Target, a DUF5753 domain-containing protein from Streptosporangiaceae (possibly a single domain of it): MEQEAHTLHTWQPLIVPGLLQTEDYARAILRGKAGIREHEVEAYVRARMERQAILVRDVPPMLWVVLDEEVLHRLVGDAEIMRRQVERLLSAATSPRIAIQILPRALGVTTGVLGGFVIAQLPGSPDTVYLESALNGHVTNRPEDVEAIHATYDTIRVQAHPQHVSTELIREAEKAWT

Starting design, a 70-residue minibinder: SLFEVVPAAAKFILSFDPEGKDAELQEFRKEYKKFEKLYEKNGGKPSPELDELAQRVYNLAERYFKNNFI

Co-folded model of the target and the binder:
Amino acid sequence: MEQEAHTLHTWQPLIVPGLLQTEDYARAILRGKAGIREHEVEAYVRARMERQAILVRDVPPMLWVVLDEEVLHRLVGDAEIMRRQVERLLSAATSPRIAIQILPRALGVTTGVLGGFVIAQLPGSPDTVYLESALNGHVTNRPEDVEAIHATYDTIRVQAHPQHVSTELIREAEKAWT
Amino acid sequence: SLFEVVPAAAKFILSFDPEGKDAELQEFRKEYKKFEKLYEKNGGKPSPELDELAQRVYNLAERYFKNNFI
Repeated sequence: MEQEAHTLHTWQPLIVPGLLQTEDYARAILRGKAGIREHEVEAYVRARMERQAILVRDVPPMLWVVLDEEVLHRLVGDAEIMRRQVERLLSAATSPRIAIQILPRALGVTTGVLGGFVIAQLPGSPDTVYLESALNGHVTNRPEDVEAIHATYDTIRVQAHPQHVSTELIREAEKAWT
Repeated sequence: SLFEVVPAAAKFILSFDPEGKDAELQEFRKEYKKFEKLYEKNGGKPSPELDELAQRVYNLAERYFKNNFI
């Protein structure tokens, strides 16, 4: 009978998506920003951790994630921060509302340098897409843009490992950071 | 257009806080309510004030997606 309120699909070529970041990983990412002050870092981190509460509410969103394999191995902070972050991905993948797939390094998408994106779906509304770019992101609901990003996401997902293989790769990455 | 994307983005973003208790979203909700009121007052027609407000709400929406989903 029932209906789910929200669906998010995301492709992330460089870092773990914010909804799945540990506090220390998020802090390390933000501290790399030029000119940022420590109290700004802490405020940002707190807000990001608070937002993750949507994952455990009564009707959590469906979250479909495809990560480039390099995300599991790109150093952020230090090895322990990475190990805990990769462990967080394993924990998240146990939810029936969260699916994480890994795109193999050997299979690039045709655009190679395409930034991450999010497809945001709310029942009864047109999809909204967020596209990352070199300077700022772009939020759009133009039908042509939405259709193109869906096609790109499908192309990426067709080449990604199935979930059980993807989970094994994440587990191997956690061991590698130990 | 901003007058189309801003309401779509706001509907999605605010659906995560139906009770209006999320402190991170208080500025966004406040600015979006101003946008809705002015948009209706103008009959959906652009004006310098409405365009500036739409841009502010759009910038907040872009930041929300960037900070929370990317």

The site spans several target strands, which carry H6, L8, V118, A120, Y130 and V139, and a helix bearing R48, R51 and I54. The binder meets the strands with V5 and F12 from helix 1, Y58, E62 and F65 from helix 3, and its terminal I70. Its D22, E24 and Y64 gather around target R51. All structures and effects on binding here are predictions, as none of these binders has been made or assayed.

The first candidate, F12L/E62D, scores below the starting design. In helix 1, F12 lies against target H6, L8, A120 and Q121, whereas leucine reaches only A120 and T128. In helix 3, aspartate keeps the hydrogen bond to target Y130 but loses V139 and the bond to the G137 backbone. Either smaller side chain may leave the interface underfilled.

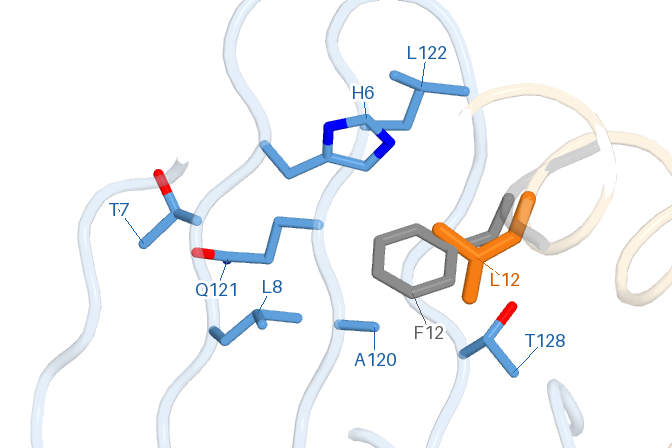
F12L near target H6, L8, A120 and T128, with the old side chain gray, the new one orange and target residues blue. Only one of the repeated predictions is pictured each time, with dashes for its possible hydrogen bonds; the description keeps to bonds found in a majority of the models.

V5L/I70H ranks far lower than the start. Originally V5 rests on target V139, T140 and N141, and I70 on F117, V118, Y130 and E132. The candidate cannot be placed reliably, so its contacts offer no explanation, though polar histidine may suit that largely hydrophobic patch poorly.

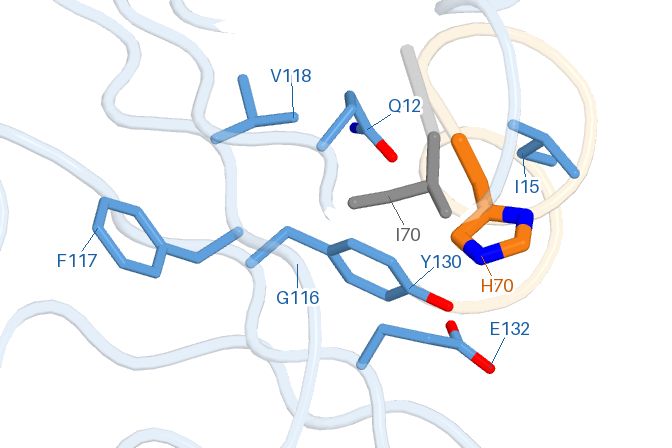
I70H beside target F117, V118, Y130 and E132.

Y58F/E62D also falls below the start, and its position on the target is uncertain. Y58, in helix 3, hydrogen-bonds to target H138 and the V139 backbone, and phenylalanine lacks its hydroxyl. However, E62D appears in the first candidate too and could account for the drop.

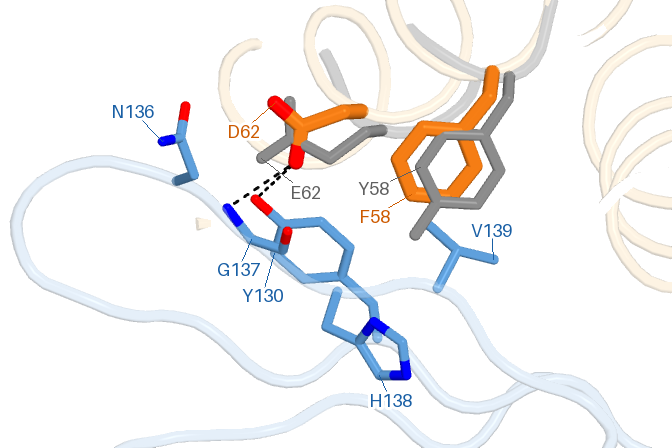
E62D and Y58F near target Y130, G137, H138 and V139.

With E24A/Y64W, the design ranks about level with the start. Alanine in helix 2 gives up a salt bridge to target R51, and tryptophan in helix 3 still leans on that arginine without tyrosine's hydrogen bond. Neither polar link seems essential here, though a new bond from the binder's I70 backbone to target R48 may compensate.

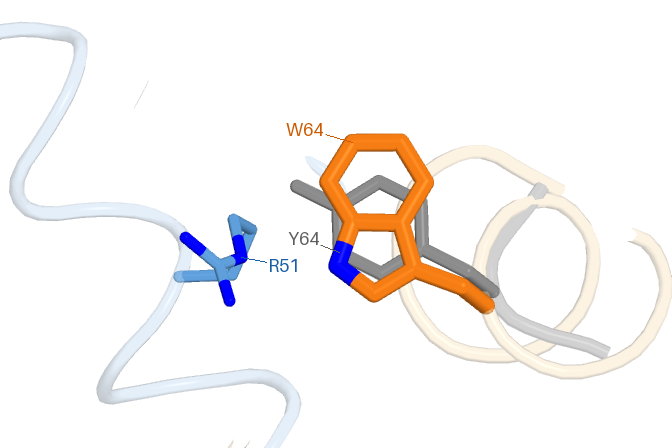
Y64W next to target R51.

K66R/I70M scores above the start and becomes the best design so far. Arginine in helix 3 keeps lysine's contact with target Y130, despite lying near the like-charged K33. Methionine retains isoleucine's contacts, adds target G116 and forms a backbone hydrogen bond with G18. Its flexible chain may fit the patch more closely, but the replacements' effects cannot be separated.

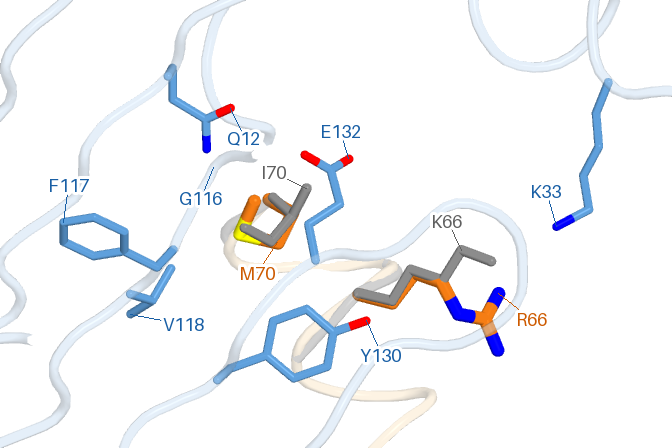
I70M and K66R among target K33, G116, F117, V118 and Y130.

Against this new best, V5L/F69A ranks lower. Leucine touches the same target residues as valine. At the end of helix 3, F69 covers target L8, L19 and V118, while alanine keeps only V118, and the binder's M70 slips off G116 and F117. Lost hydrophobic contact is the likelier cause.

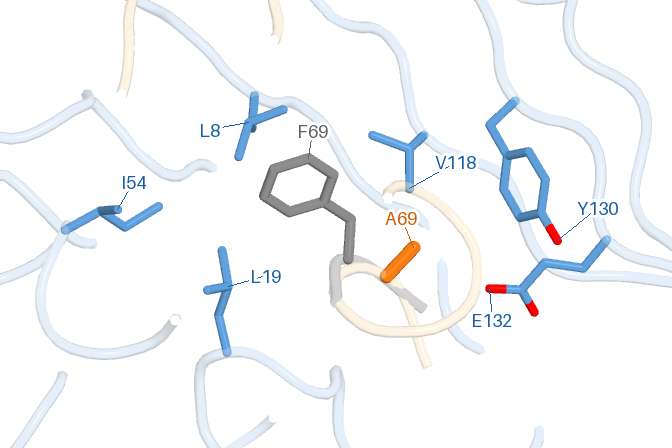
F69A with target L8, L19 and V118.

F16L/F69N scores below the best design so far. Leucine in helix 1 keeps target H6 but loses I54 and P61. Asparagine trades the hydrophobic contacts of F69 for a backbone bond to target G18, which the binder's M70 loses along with G116 and F117. A small polar residue seems a poor match for the leucines that F69 covers.

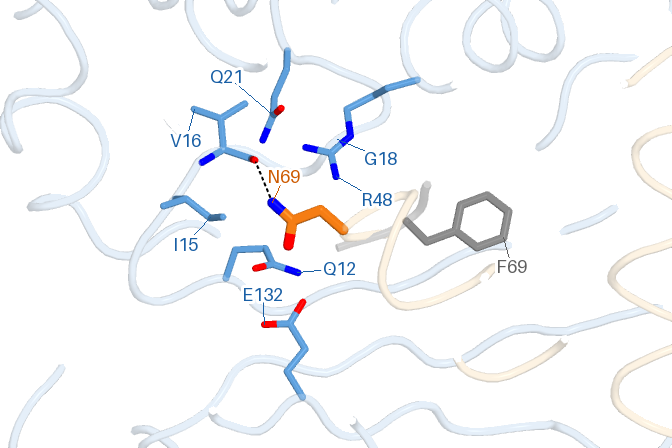
F69N near target Q12, G18 and R48.

D22W/M70F leaves the ranking essentially unchanged. In the loop after helix 1, tryptophan exchanges a salt bridge with target R51 for contact with R51 and I54. Phenylalanine keeps most of methionine's patch, losing target G116 and adding Q12, while the G18 backbone bond passes to the binder's F69. Each loss may be offset by a gain.

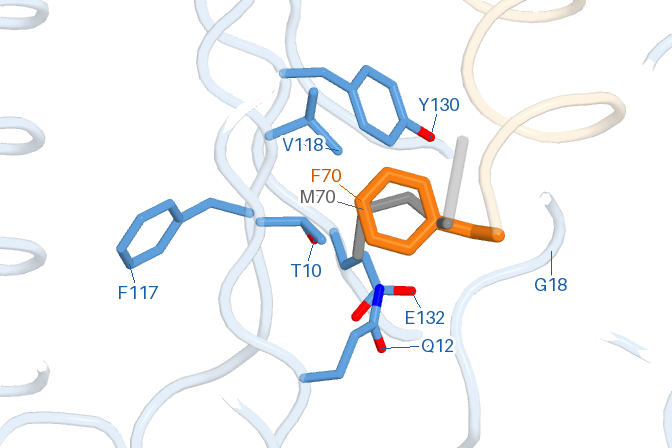
M70F against target Q12, F117, V118 and Y130.

Y64P/N68Y ranks lower than the best design so far. Both positions in helix 3 touch target R51 beforehand. The new tyrosine still does, but proline makes no stable target contact. Lacking a backbone NH, proline may also distort the helix, which would fit the binder's E62 losing target V139.

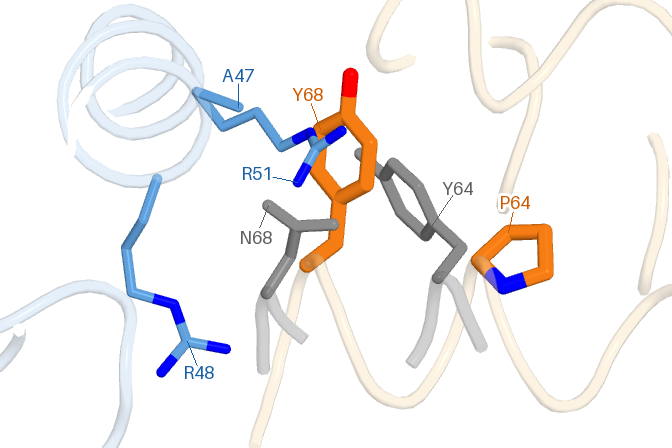
N68Y and Y64P beside target A47, R48 and R51.

The candidate A8P/R66I scores below the best design so far. A8, in helix 1, only grazes target T128 and N141, and proline meets P126 instead. Isoleucine stays on target Y130 and avoids the like charge of K33, yet the binder's E62 loses Y130 and N136. Proline within a helix and the shorter chain at 66 are both plausible causes.

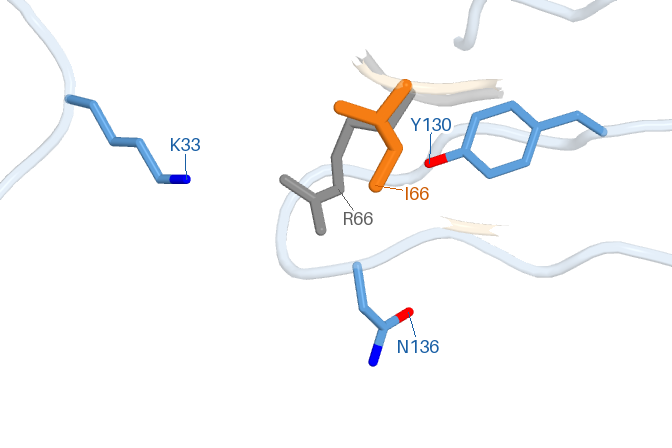
R66I near target K33, Y130 and N136.

For A9H/D22I, the ranking is far lower. A9, in helix 1, just brushes target T128 and V139. Histidine presses on V139 and N141, while the binder's V5 loses V139 and T140, which suggests crowding. Isoleucine at 22 drops the R51 salt bridge and, unlike tryptophan, finds no lasting contact in its place.

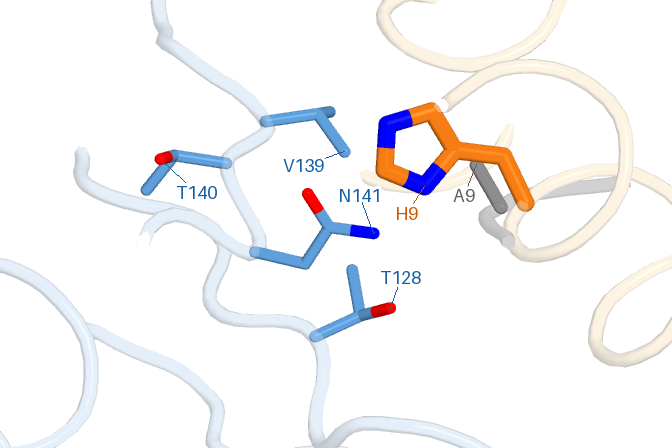
A9H with target T128, V139, T140 and N141.

E4K/F16L scores about even with the best design so far. Position 4, in helix 1, hardly reaches target N141 with either charge. Leucine loses target P61 but this time holds I54 as well as H6. Its apparent tolerance here points to F69N as the main cost in F16L/F69N.

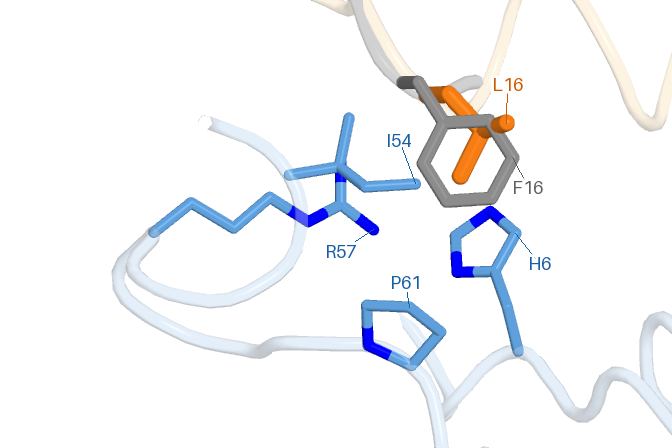
F16L beside target H6, I54, R57 and P61.

E4S/E62R ranks higher and takes over as the best design so far. Serine hydrogen-bonds to target N141 through both side chain and backbone, where glutamate makes only a glancing contact. Arginine gives up glutamate's bonds to target Y130 and G137 but still lies along N136, G137 and V139. Given the results with aspartate, reach may matter more than negative charge at 62, although serine could supply the gain.

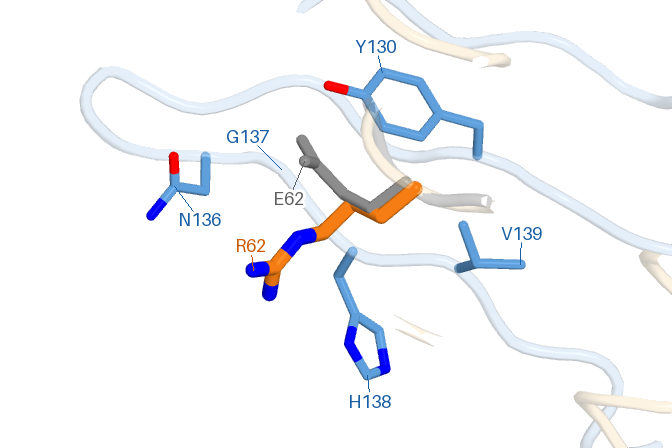
E62R along target N136, G137 and V139, near Y130.

F16Y/F65L makes no clear difference to the ranking. Tyrosine keeps target H6, I54 and P61, adds L8, and bonds through its backbone to H6 and R57. Leucine in helix 3 stays on target Y130 and swaps A120 for V139. Both positions seem to accept other sizeable hydrophobic side chains.

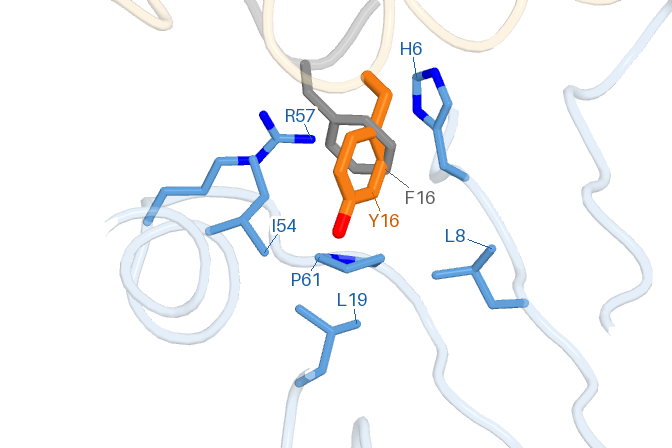
F16Y among target H6, L8, I54, R57 and P61.

A9H/M70T scores far below the best design so far. Histidine again takes up target V139, now with T140 and N141, as the binder's V5 loses V139 and T140 and S4 loses a bond to N141. Threonine keeps the G18 backbone bond but leaves target G116, F117 and V118. Crowding at 9 and an underfilled patch at 70 may both contribute.

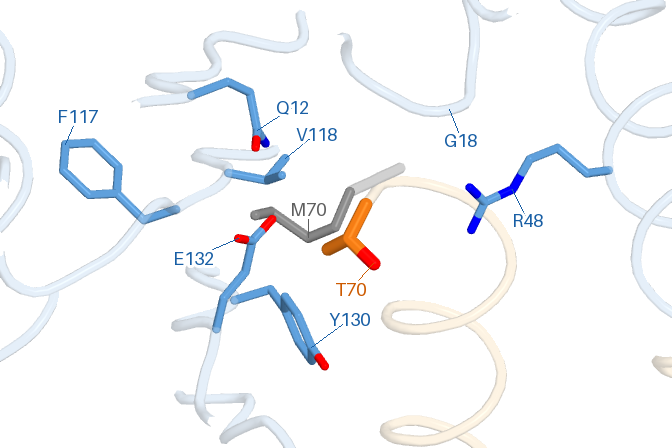
M70T near target G18, F117, V118, Y130 and E132.

Y64E/F69L scores above the best design so far and replaces it. Glutamate forms a salt bridge with target R51 in place of tyrosine's hydrogen bond and ring contact. Leucine loses target L8 and V118 but keeps L19 and adds R51, which the binder's L25 now touches too. The binder's E24 loses its R51 bridge and K11 leaves target L122 and S125, so the improvement may reflect a better arrangement around R51.

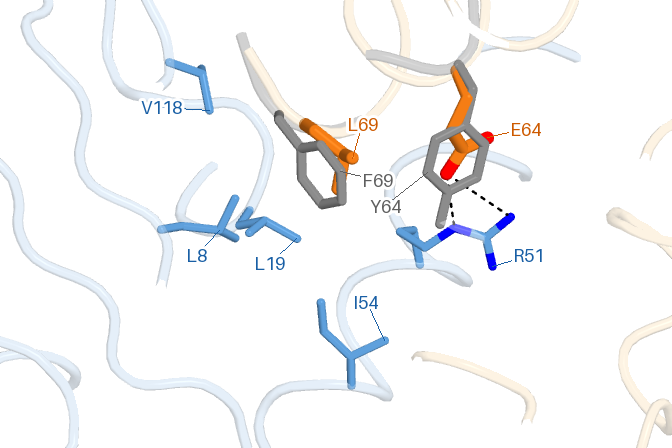
F69L and Y64E with target L8, L19, R51 and V118.

S15T/E64Y ranks lower than that design. Threonine in helix 1 keeps serine's contact with target L122 and adds a hydrogen bond to H6. Restoring tyrosine removes the salt bridge from 64 to target R51, while the binder's L25 loses R51 and L69 shifts from target L19 to L8. This supports glutamate at 64, though threonine may share the cost.

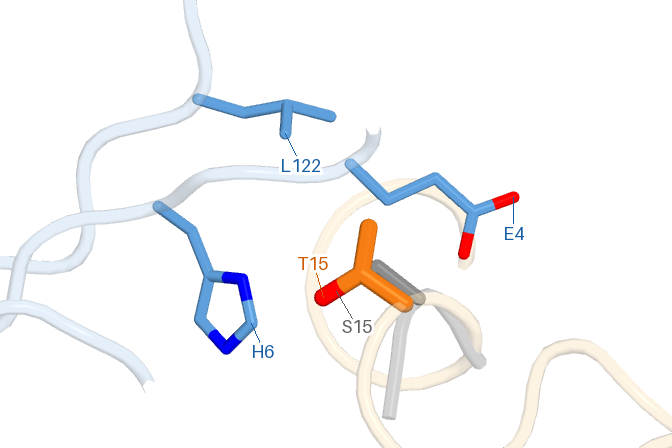
S15T near target E4, H6 and L122.

The overall best design carries E4S/E62R/Y64E/K66R/F69L/I70M. It ranks far higher than the start, and its interface is predicted with confidence.

Final sequence: SLFSVVPAAAKFILSFDPEGKDAELQEFRKEYKKFEKLYEKNGGKPSPELDELAQRVYNLARREFRNNLM

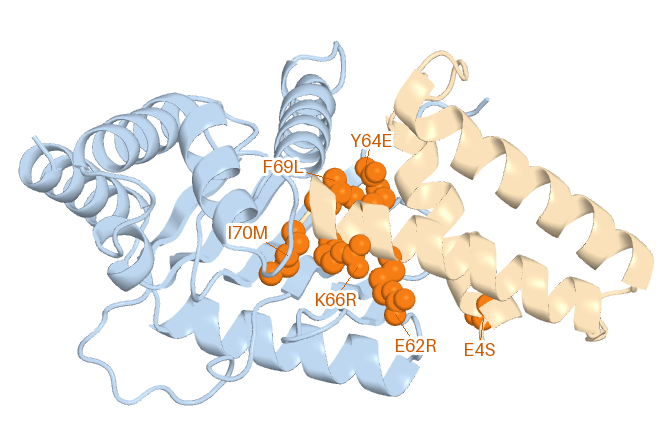
The final complex, with the target pale blue, the binder pale orange and side chains that differ from the start as orange spheres.

For this target, the predictions favor a binder whose C-terminus is hydrophobic: leucine or phenylalanine at 69 against target L19, and methionine at 70 over F117, V118 and Y130, with phenylalanine a plausible alternative. Around target R51 they favor glutamate at 64, supported by aspartate at 22, although tryptophan appears tolerated at either position. Long side chains at 62 and 66, both arginines in the final design, suit the surface around target N136, V139 and Y130.

Along the target's strands, the favored design keeps V5, F12 and Y58, with serine at 4 to bond to target N141 and a small residue at 9. Positions 16 and 65 appear to need hydrophobic bulk without requiring phenylalanine. The predictions disfavor histidine at 9, aspartate at 62, proline in helices 1 and 3, and small or polar side chains at 69 and 70. Because every replacement is tried with a partner, each of these preferences remains an inference.